Side-chain swaps in an antibody Fv against an HTH cro/C1-type protein

The target was an HTH cro/C1-type domain-containing protein from Actinomycetota: MPKAIIRKPSESTMKRDVKNMRAVLAERLYDLRSANEFSQAFLAELAGVDRKTINRIENGHFSPALDTIVRLSVALGIAPSDLLKK

The starting Fv, numbered sequentially along each chain, was: VH: EVKLQQSGAELVKPGASVKLSCTASGFTVTDYAIHWVKQRPGQGLEWIGRIYPKIGFLKYDPKFQGKATITVDMYSNIAYLRLTSLTSEDTAVYYCGRRDKDSGIDLWGAGTTVTVSS VL: DIELTQSPSSVPVTLGESVSISCRSSTSLNPSFDIAQLYWFLQRPGQSPQLLIYYASNRFSGVSDRFSGSGSGTDFTLRISRVEAGDFGVYYCLQSGSQSSTFGSGTKLEIK

Here is the predicted structure of the unmutated complex.
């Protein structure tokens, strides 16, 4: 019986999936912030992060550190997973 | 033209229910927070609640818990306010308003007058 | 529960004069810089409210520079310079936060 072949995931698949997750985070953060009626500046102060960081995340081209995701989730009163799911 | 068009005046009996509509034109209602505001004759503005339909976010002032229900029909682009167990205290003008993403409630309907009389 | 108390409740004003309207919150509204979520509206007789000021001090698009907002913490002020006929009506402040929003008690600006 042939042995199972373990394949390394392609670099293009990894880049695509990272890009898709950035888009999910961007949309979720925007909607959760908007539903709470926070400005970017207000949320940044509440979460203890730089306002530019909020803007970069919402533009969809930035991968924040885990600490930033947790800070935002606490400020928004949600689980961190709610920022990473549609 | 961007506007909110509210349904017409309602004359209702105590104990009944009423459902008020707020139709959005020129924008998609699911992309904005929609607020409902009450104003009794000769009185100030009272915030009832808001809905952000895209993610199902809904918040009420505690005074309106159990009295008011806010919903949105995304297909028809209409926000609704349902009021139950009507009393004379519910006689008022009811406004809907859209909150702009970067400022405040910048777009308002003309209001719907609800008169509760026996 | 956040309460907003406006003063005065009514103020008569002569055209061309200036007036200040106060909004006081029972609790601080996060006063850092210009991020307090405090809004000002005008409701003219028989009309819907209209937005004047957002985030305590920013004028909404198309609002005359005769209107200015200021304040932080618990104390906020709307100033109206050179009052015109179209400025008469009732002014409301509104706070918006994560739990609920609250309108102020209202200040009626009327012709003297």
């Amino acid at each position: 019986m042939p042995k199972a072949i373990i394949r390394k995931p392609s670099e293009s698949t990894m880049k695509r999936d990272v890009k898709n997750m950035r888009a999910v985070l961007a949309e979720r953060l925007y909607d959760l912030r908007s539903a709470n009626e926070f400005s970017q500046a207000f949320l940044a102060e509440l979460a203890g992060v730089d306002r530019k960081t909020i803007n970069r995340i919402e533009n969809g081209h930035f991968s924040p550190a885990l600490d930033t995701i947790v800070r935002l989730s606490v400020a928004l009163g949600i689980a961190p997973s709610d920022l990473l799911k549609k | 033209e961007v506007k909110l068009q509210q349904s017409g005046a309602e004359l209702v009996k105590p104990g009944a229910s009423v459902k008020l509509s707020c139709t959005a034109s020129g924008f998609t209602v699911t992309d904005y927070a929609i607020h409902w505001v009450k104003q009794r004759p000769g009185q100030g503005l009272e915030w009832i609640g808001r809905i952000y339909p895209k993610i199902g976010f809904l918040k009420y002032d505690p005074k309106f818990q159990g009295k008011a229900t806010i919903t949105v029909d995304m297909y028809s682009n209409i926000a609704y306010l349902r009021l139950t167990s009507l009393t004379s205290e519910d006689t008022a003008v009811y406004y809907c308003g859209r909150r702009d993403k970067d400022s405040g409630i910048d777009l308002w309907g003309a209001g719907t007058t609800v008169t509760v009389s026996s | 529960d956040i309460e907003l108390t406006q003063s005065p409740s009514s103020v008569p004003v002569t055209l061309g004069e200036s007036v200040s309207i106060s909004c006081r919150s029972s609790t601080s509204l996060n006063p850092s810089f210009d991020i307090a979520q405090l809004y000002w509206f005008l409701q003219r007789p028989g009309q819907s409210p209209q937005l004047l000021i957002y985030y305590a001090s920013n004028r909404f698009s198309g609002v005359s520079d005769r209107f200015s907002g200021s304040g932080s913490g618990t104390d906020f002020t709307l100033r109206i310079s050179r009052v015109e006929a179209g400025d008469f009506g009732v002014y409301y402040c509104l706070q918006s936060g994560s739990q609920s929003s609250t309108f102020g008690s209202g200040t009626k600006l009327e012709i003297k």

Every structure and every effect on binding here came from computation, and none was measured.

The first mutant, heavy Y52F, scored below the starting design. In CDR-H2, the tyrosine had hydrogen-bonded to target D31 while resting against D31, S34 and A35 on a target helix. Phenylalanine lacked only the hydroxyl, yet the complex could no longer be modelled with confidence. That suggested the hydrogen bond helped hold the ring in place, and the tyrosine stayed.

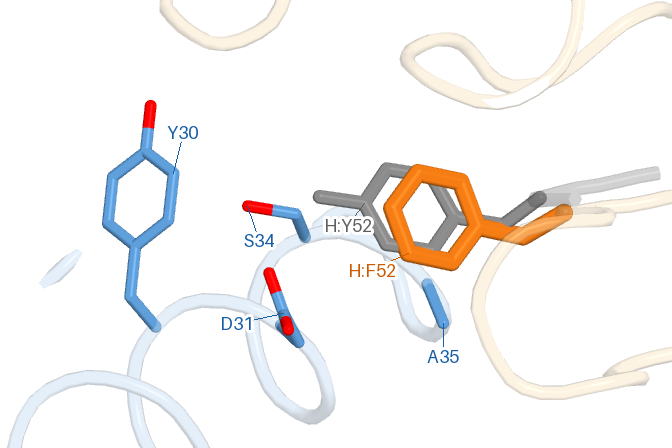
Heavy Y52F beside target Y30, D31, S34 and A35, with the old side chain in gray, the new one in orange and target residues in blue. Each close-up shows one of several predicted models, with close polar atoms joined by dashes; the description keeps to bonds found in a majority of the models.

Heavy R50K together with light S96N was predicted to stabilize the complex and became the running best. In CDR-H2, lysine kept arginine's salt bridge to target E37 and its hydrogen bond to the target A35 backbone, and added one to the backbone of target N36. In CDR-L3, serine had bonded to target E37, whereas the longer asparagine reached the backbone of target N36 and E37. Some packing on target A35 and F38 was lost elsewhere. The new backbone bonds may have outweighed that, though this mutant alone could not divide the credit.

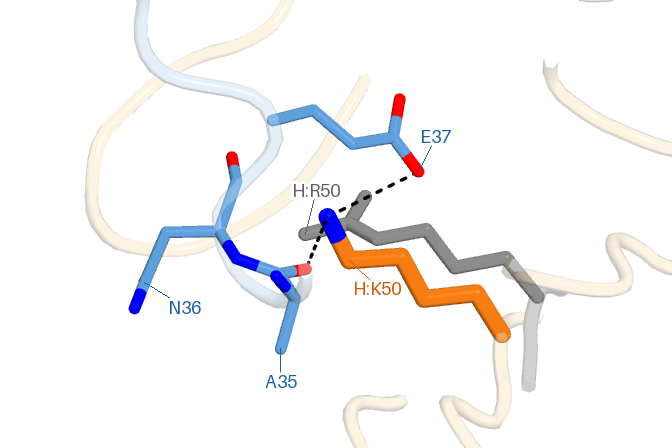
Heavy R50K with target A35, N36 and E37.

With light S98T, computed binding went up, and the swap was carried forward. This CDR-L3 serine had only grazed target N36 and F38. Threonine packed against target L46, and light P31 also settled against target E45. The added methyl group probably gave the leucine a small nonpolar surface to meet.

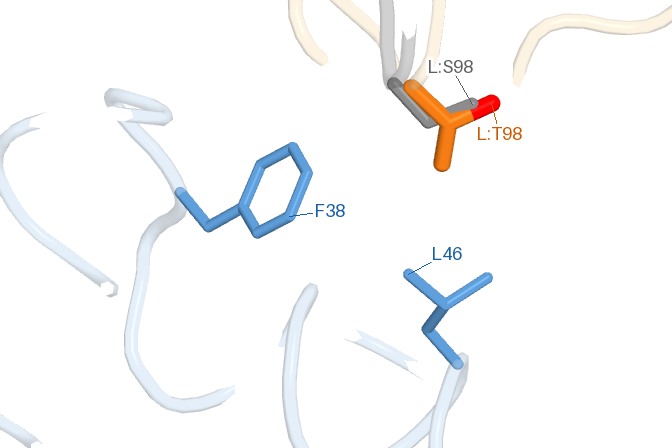
Light S98T with target F38 and L46.

Heavy Y52V plus heavy F57V scored far below the running best. Between them, these CDR-H2 rings had covered target D31, S34, A35 and N36, and without them no reliable binding arrangement emerged. Short, branched valines probably could not span that surface, nor could they supply the hydrogen bond to target D31. How much each swap cost was unresolved.

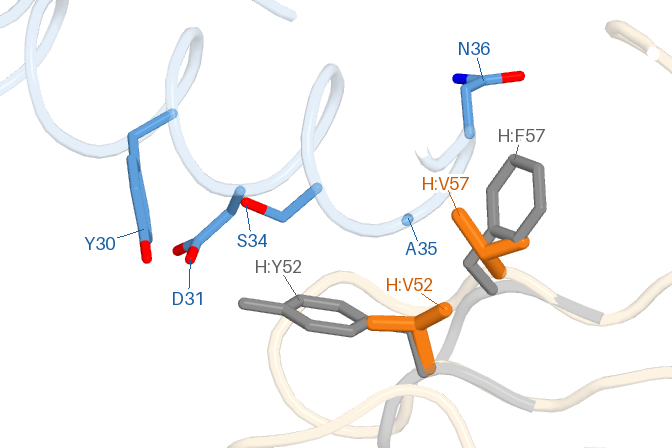
Heavy Y52V and F57V, laid onto the earlier design's pose, with target Y30, D31, S34, A35 and N36.

Light T98G was predicted to destabilize the complex. Threonine had leaned on target L46, while glycine made no lasting contact with the target. Both serine and glycine had now trailed threonine, consistent with a benefit from modest side-chain bulk here. Glycine may also have loosened the loop.

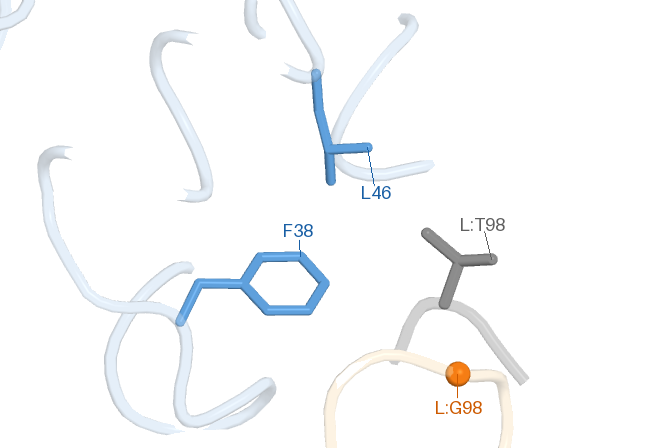
Light T98G near target F38 and L46.

Light Y39P, at the end of CDR-L1, was predicted to be severely damaging. The tyrosine had merely brushed target E37, and proline had no steady contact. Elsewhere, however, heavy K50 and light N96 lost their hydrogen bonds to the target N36 backbone, and heavy A33 came off target E37, although light T98 gained packing on target F38. Removing a large ring and a backbone NH likely disturbed the structure that positioned those residues.

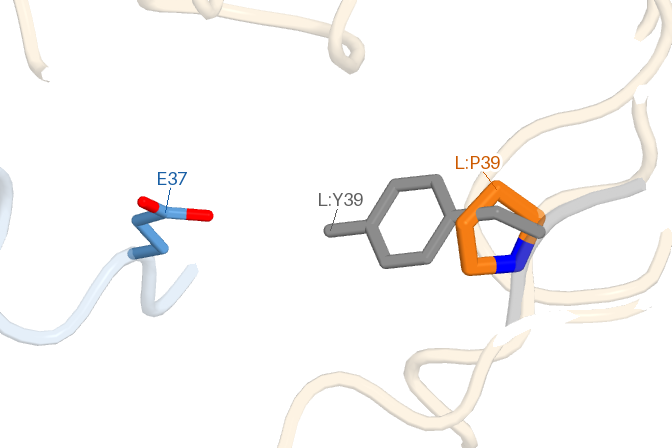
Light Y39P with target E37.

Computed binding went down with light P31D. The CDR-L1 proline had rested against target E45, and aspartate failed to hold any contact. Placing a carboxylate near that glutamate plausibly caused repulsion, and the loop may also have missed proline's rigidity.

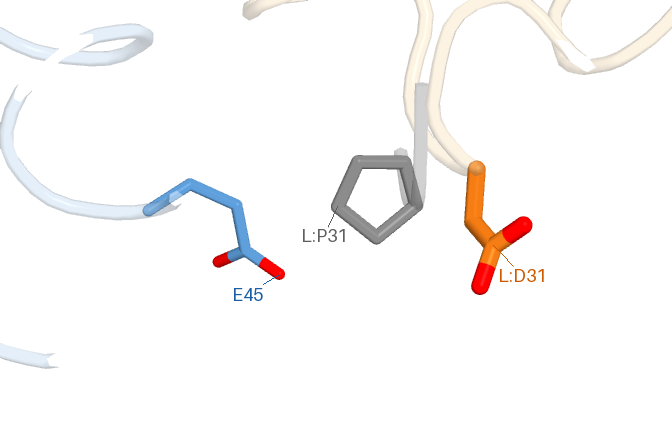
Light P31D beside target E45.

The mutant combining heavy I55Y and light L29I was far inferior by the score. Heavy I55, in CDR-H2, had packed against target D31 and L32, while light L29, in CDR-L1, hardly reached target F42. The mutant could not be placed on the target with confidence. Crowding of the helix by the larger tyrosine was a reasonable suspicion, but neither swap was tested alone.

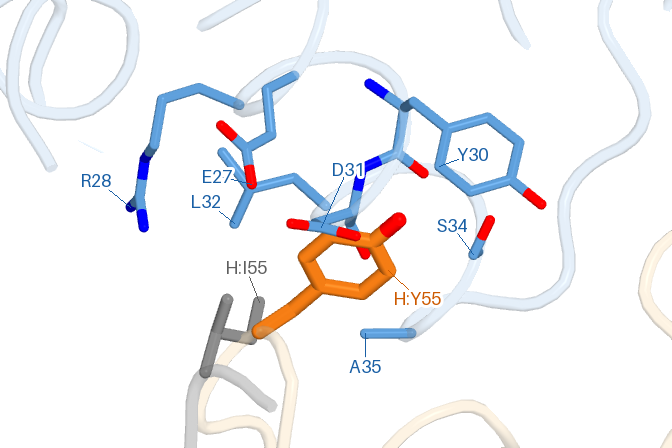
Heavy I55Y, laid onto the earlier design's pose, with target residues including R28, D31, L32 and A35.

Light P31Y paired with light Y55W scored below the running best. The new tyrosine kept proline's contact with target E45 and extended to target L46. In CDR-L2, tryptophan lay against target S39 as the old tyrosine had, and heavy K101 picked up packing on target Y30. The interface had gained contacts, so these did not explain the decline.

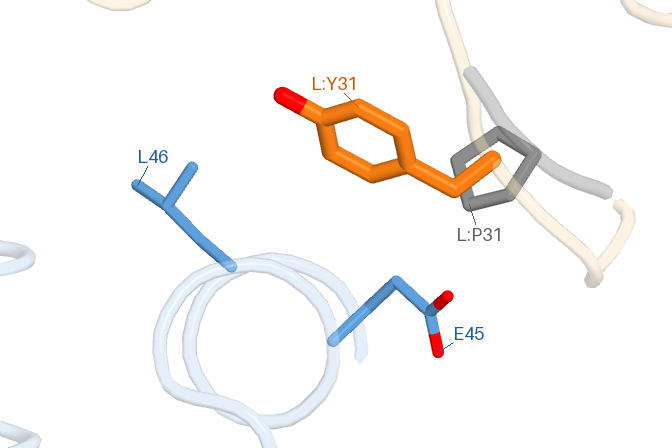
Light P31Y with target E45 and L46.

Heavy K50S sent computed binding sharply down. Lysine had paired with the charge of target E37 and bonded to the backbone of target A35 and N36. With serine, the modelling found no trustworthy complex. A short, neutral side chain presumably could neither reach those partners nor offset the glutamate's charge.

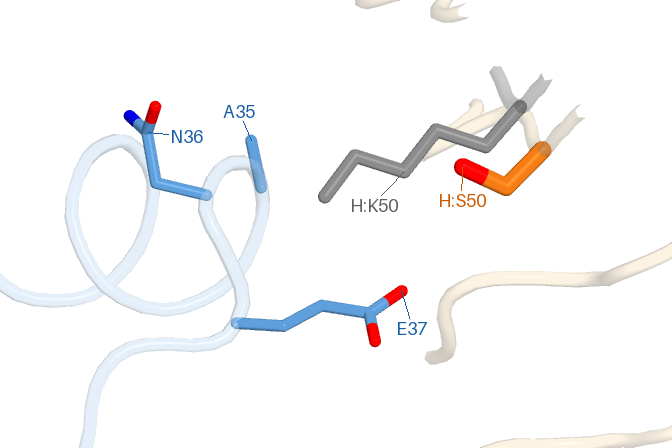
Heavy K50S near target A35, N36 and E37.

Heavy K50R, which restored the starting residue, was inferior to the running best by the score. Arginine retained the salt bridge and backbone hydrogen bonds and added packing on target N36. Heavy I55 and K101 gained contacts with target A35 and Y30, respectively, while heavy A33 lost its contact with target E37. This isolated a predicted preference for lysine, perhaps because the broader guanidinium group fitted less comfortably around the glutamate.

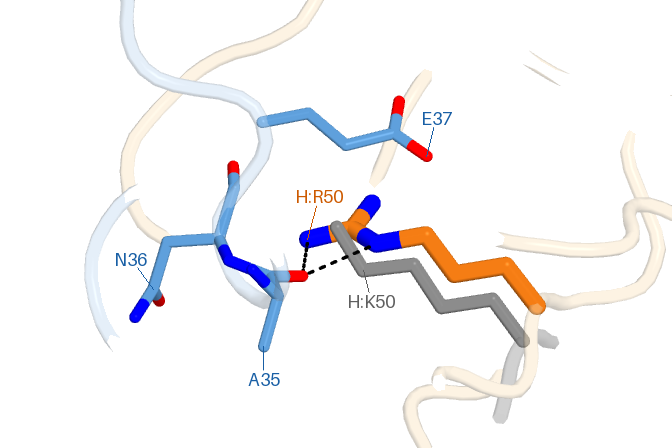
Heavy K50R beside target A35, N36 and E37.

On its own, light Y55W was predicted to destabilize the complex. Either ring packed against target S39, so the contacts offered no clear reason, although the larger indole may have been an awkward fit. This swap could have accounted for the earlier decline alongside light P31Y, leaving that partner's own effect unknown.

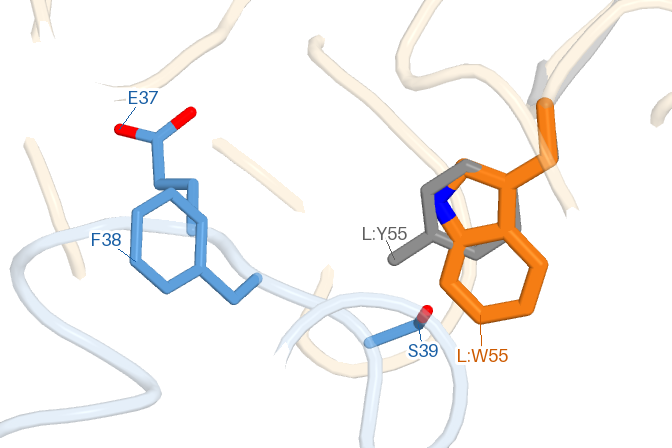
Light Y55W with target E37, F38 and S39.

Heavy A33N was predicted to be advantageous and joined the running best. The CDR-H1 alanine had simply packed against target E37. Asparagine preserved that contact and added a hydrogen bond to the backbone of target S34. Carbonyls near the end of a helix often lack partners within it, and the amide appeared to have the reach to serve as one.

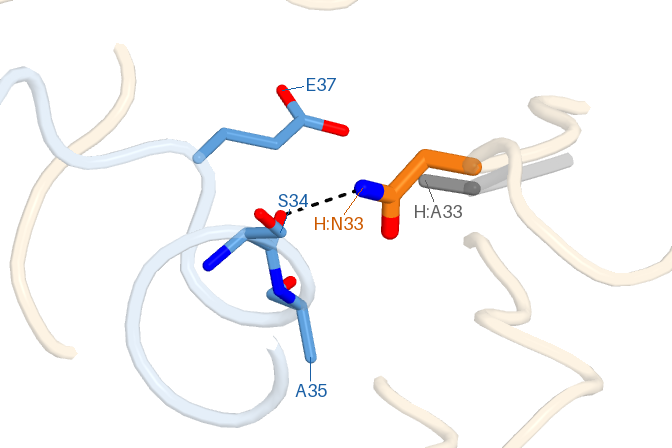
Heavy A33N with target S34, A35 and E37.

Light Q37L was predicted to be tolerated, scoring about level with the running best, and was not adopted. In CDR-L1, glutamine had bonded to the target E37 backbone and touched target F42. Leucine gave up the bond but packed against both target F38 and F42, and light P31 gained contact with target L46. The nonpolar packing seemed to roughly repay the lost hydrogen bond.

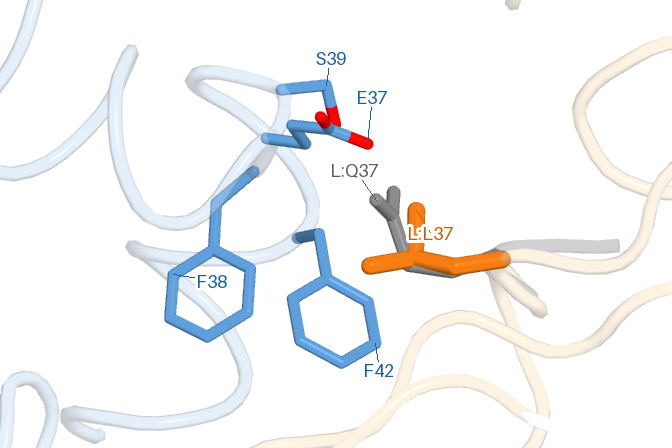
Light Q37L with target E37, F38, S39 and F42.

Light L29S left computed binding essentially unchanged, so the leucine stayed. Both side chains made only glancing contact with target F42, which probably explained why a change in both size and polarity mattered so little.

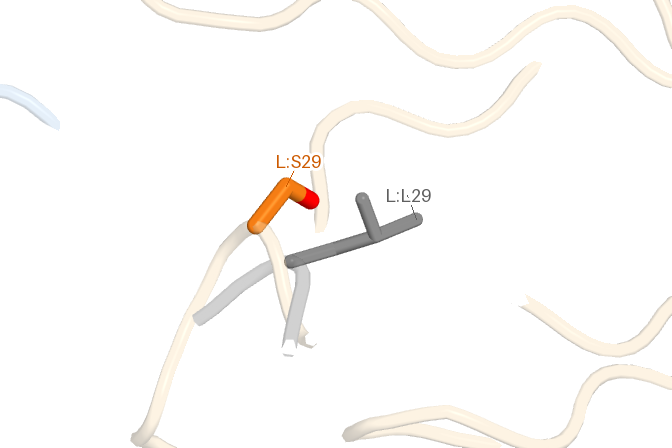
Light L29S, with no target residue close enough to be drawn.

The best design overall carried heavy A33N, heavy R50K, light S96N and light S98T, and it scored far above the start with a confidently predicted interface. Its sequence was: VH: EVKLQQSGAELVKPGASVKLSCTASGFTVTDYNIHWVKQRPGQGLEWIGKIYPKIGFLKYDPKFQGKATITVDMYSNIAYLRLTSLTSEDTAVYYCGRRDKDSGIDLWGAGTTVTVSS VL: DIELTQSPSSVPVTLGESVSISCRSSTSLNPSFDIAQLYWFLQRPGQSPQLLIYYASNRFSGVSDRFSGSGSGTDFTLRISRVEAGDFGVYYCLQNGTQSSTFGSGTKLEIK

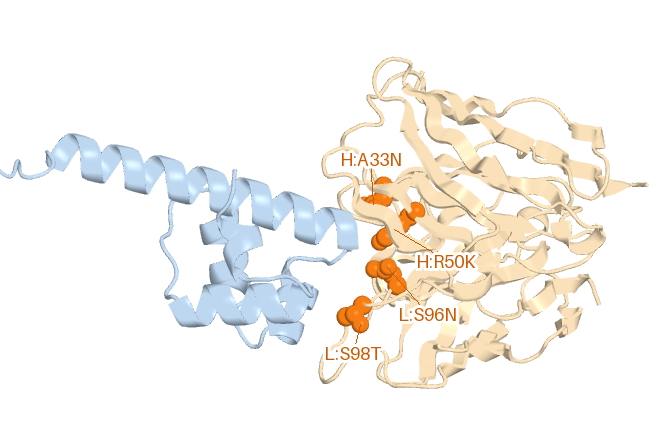
The whole final complex, with the target in pale blue, the binder in pale orange and side chains that differ from the start as orange spheres.

Taken together, the predictions favored a binder that surrounded target E37 with positive charges and hydrogen-bond donors. Heavy K50 and R99 supplied salt bridges and heavy H35 a hydrogen bond, with lysine preferred to arginine and strongly preferred to serine at heavy 50. Asparagines at heavy 33 and light 96 engaged the nearby target backbone, though only the former was shown to help by itself. Along the target helix, the favored design used a tyrosine at heavy 52 to bond to target D31, heavy K54 to pair with target E27 and D31, and heavy I55 and F57 for nonpolar packing.

On the light chain, the predictions favored threonine at 98, although its contact with target L46 did not persist in the final model, along with proline over aspartate at 31 and tyrosine over tryptophan at 55. Light I35 and Q37 covered target F42, and there was room for leucine at light 37 or serine at light 29. The changes to avoid were removing the heavy 52 hydroxyl, shrinking heavy Y52 and F57 together, combining heavy I55Y with light L29I, placing an acid beside target E45, and putting proline at light 39, a position that seemed to support the interface while hardly touching the target.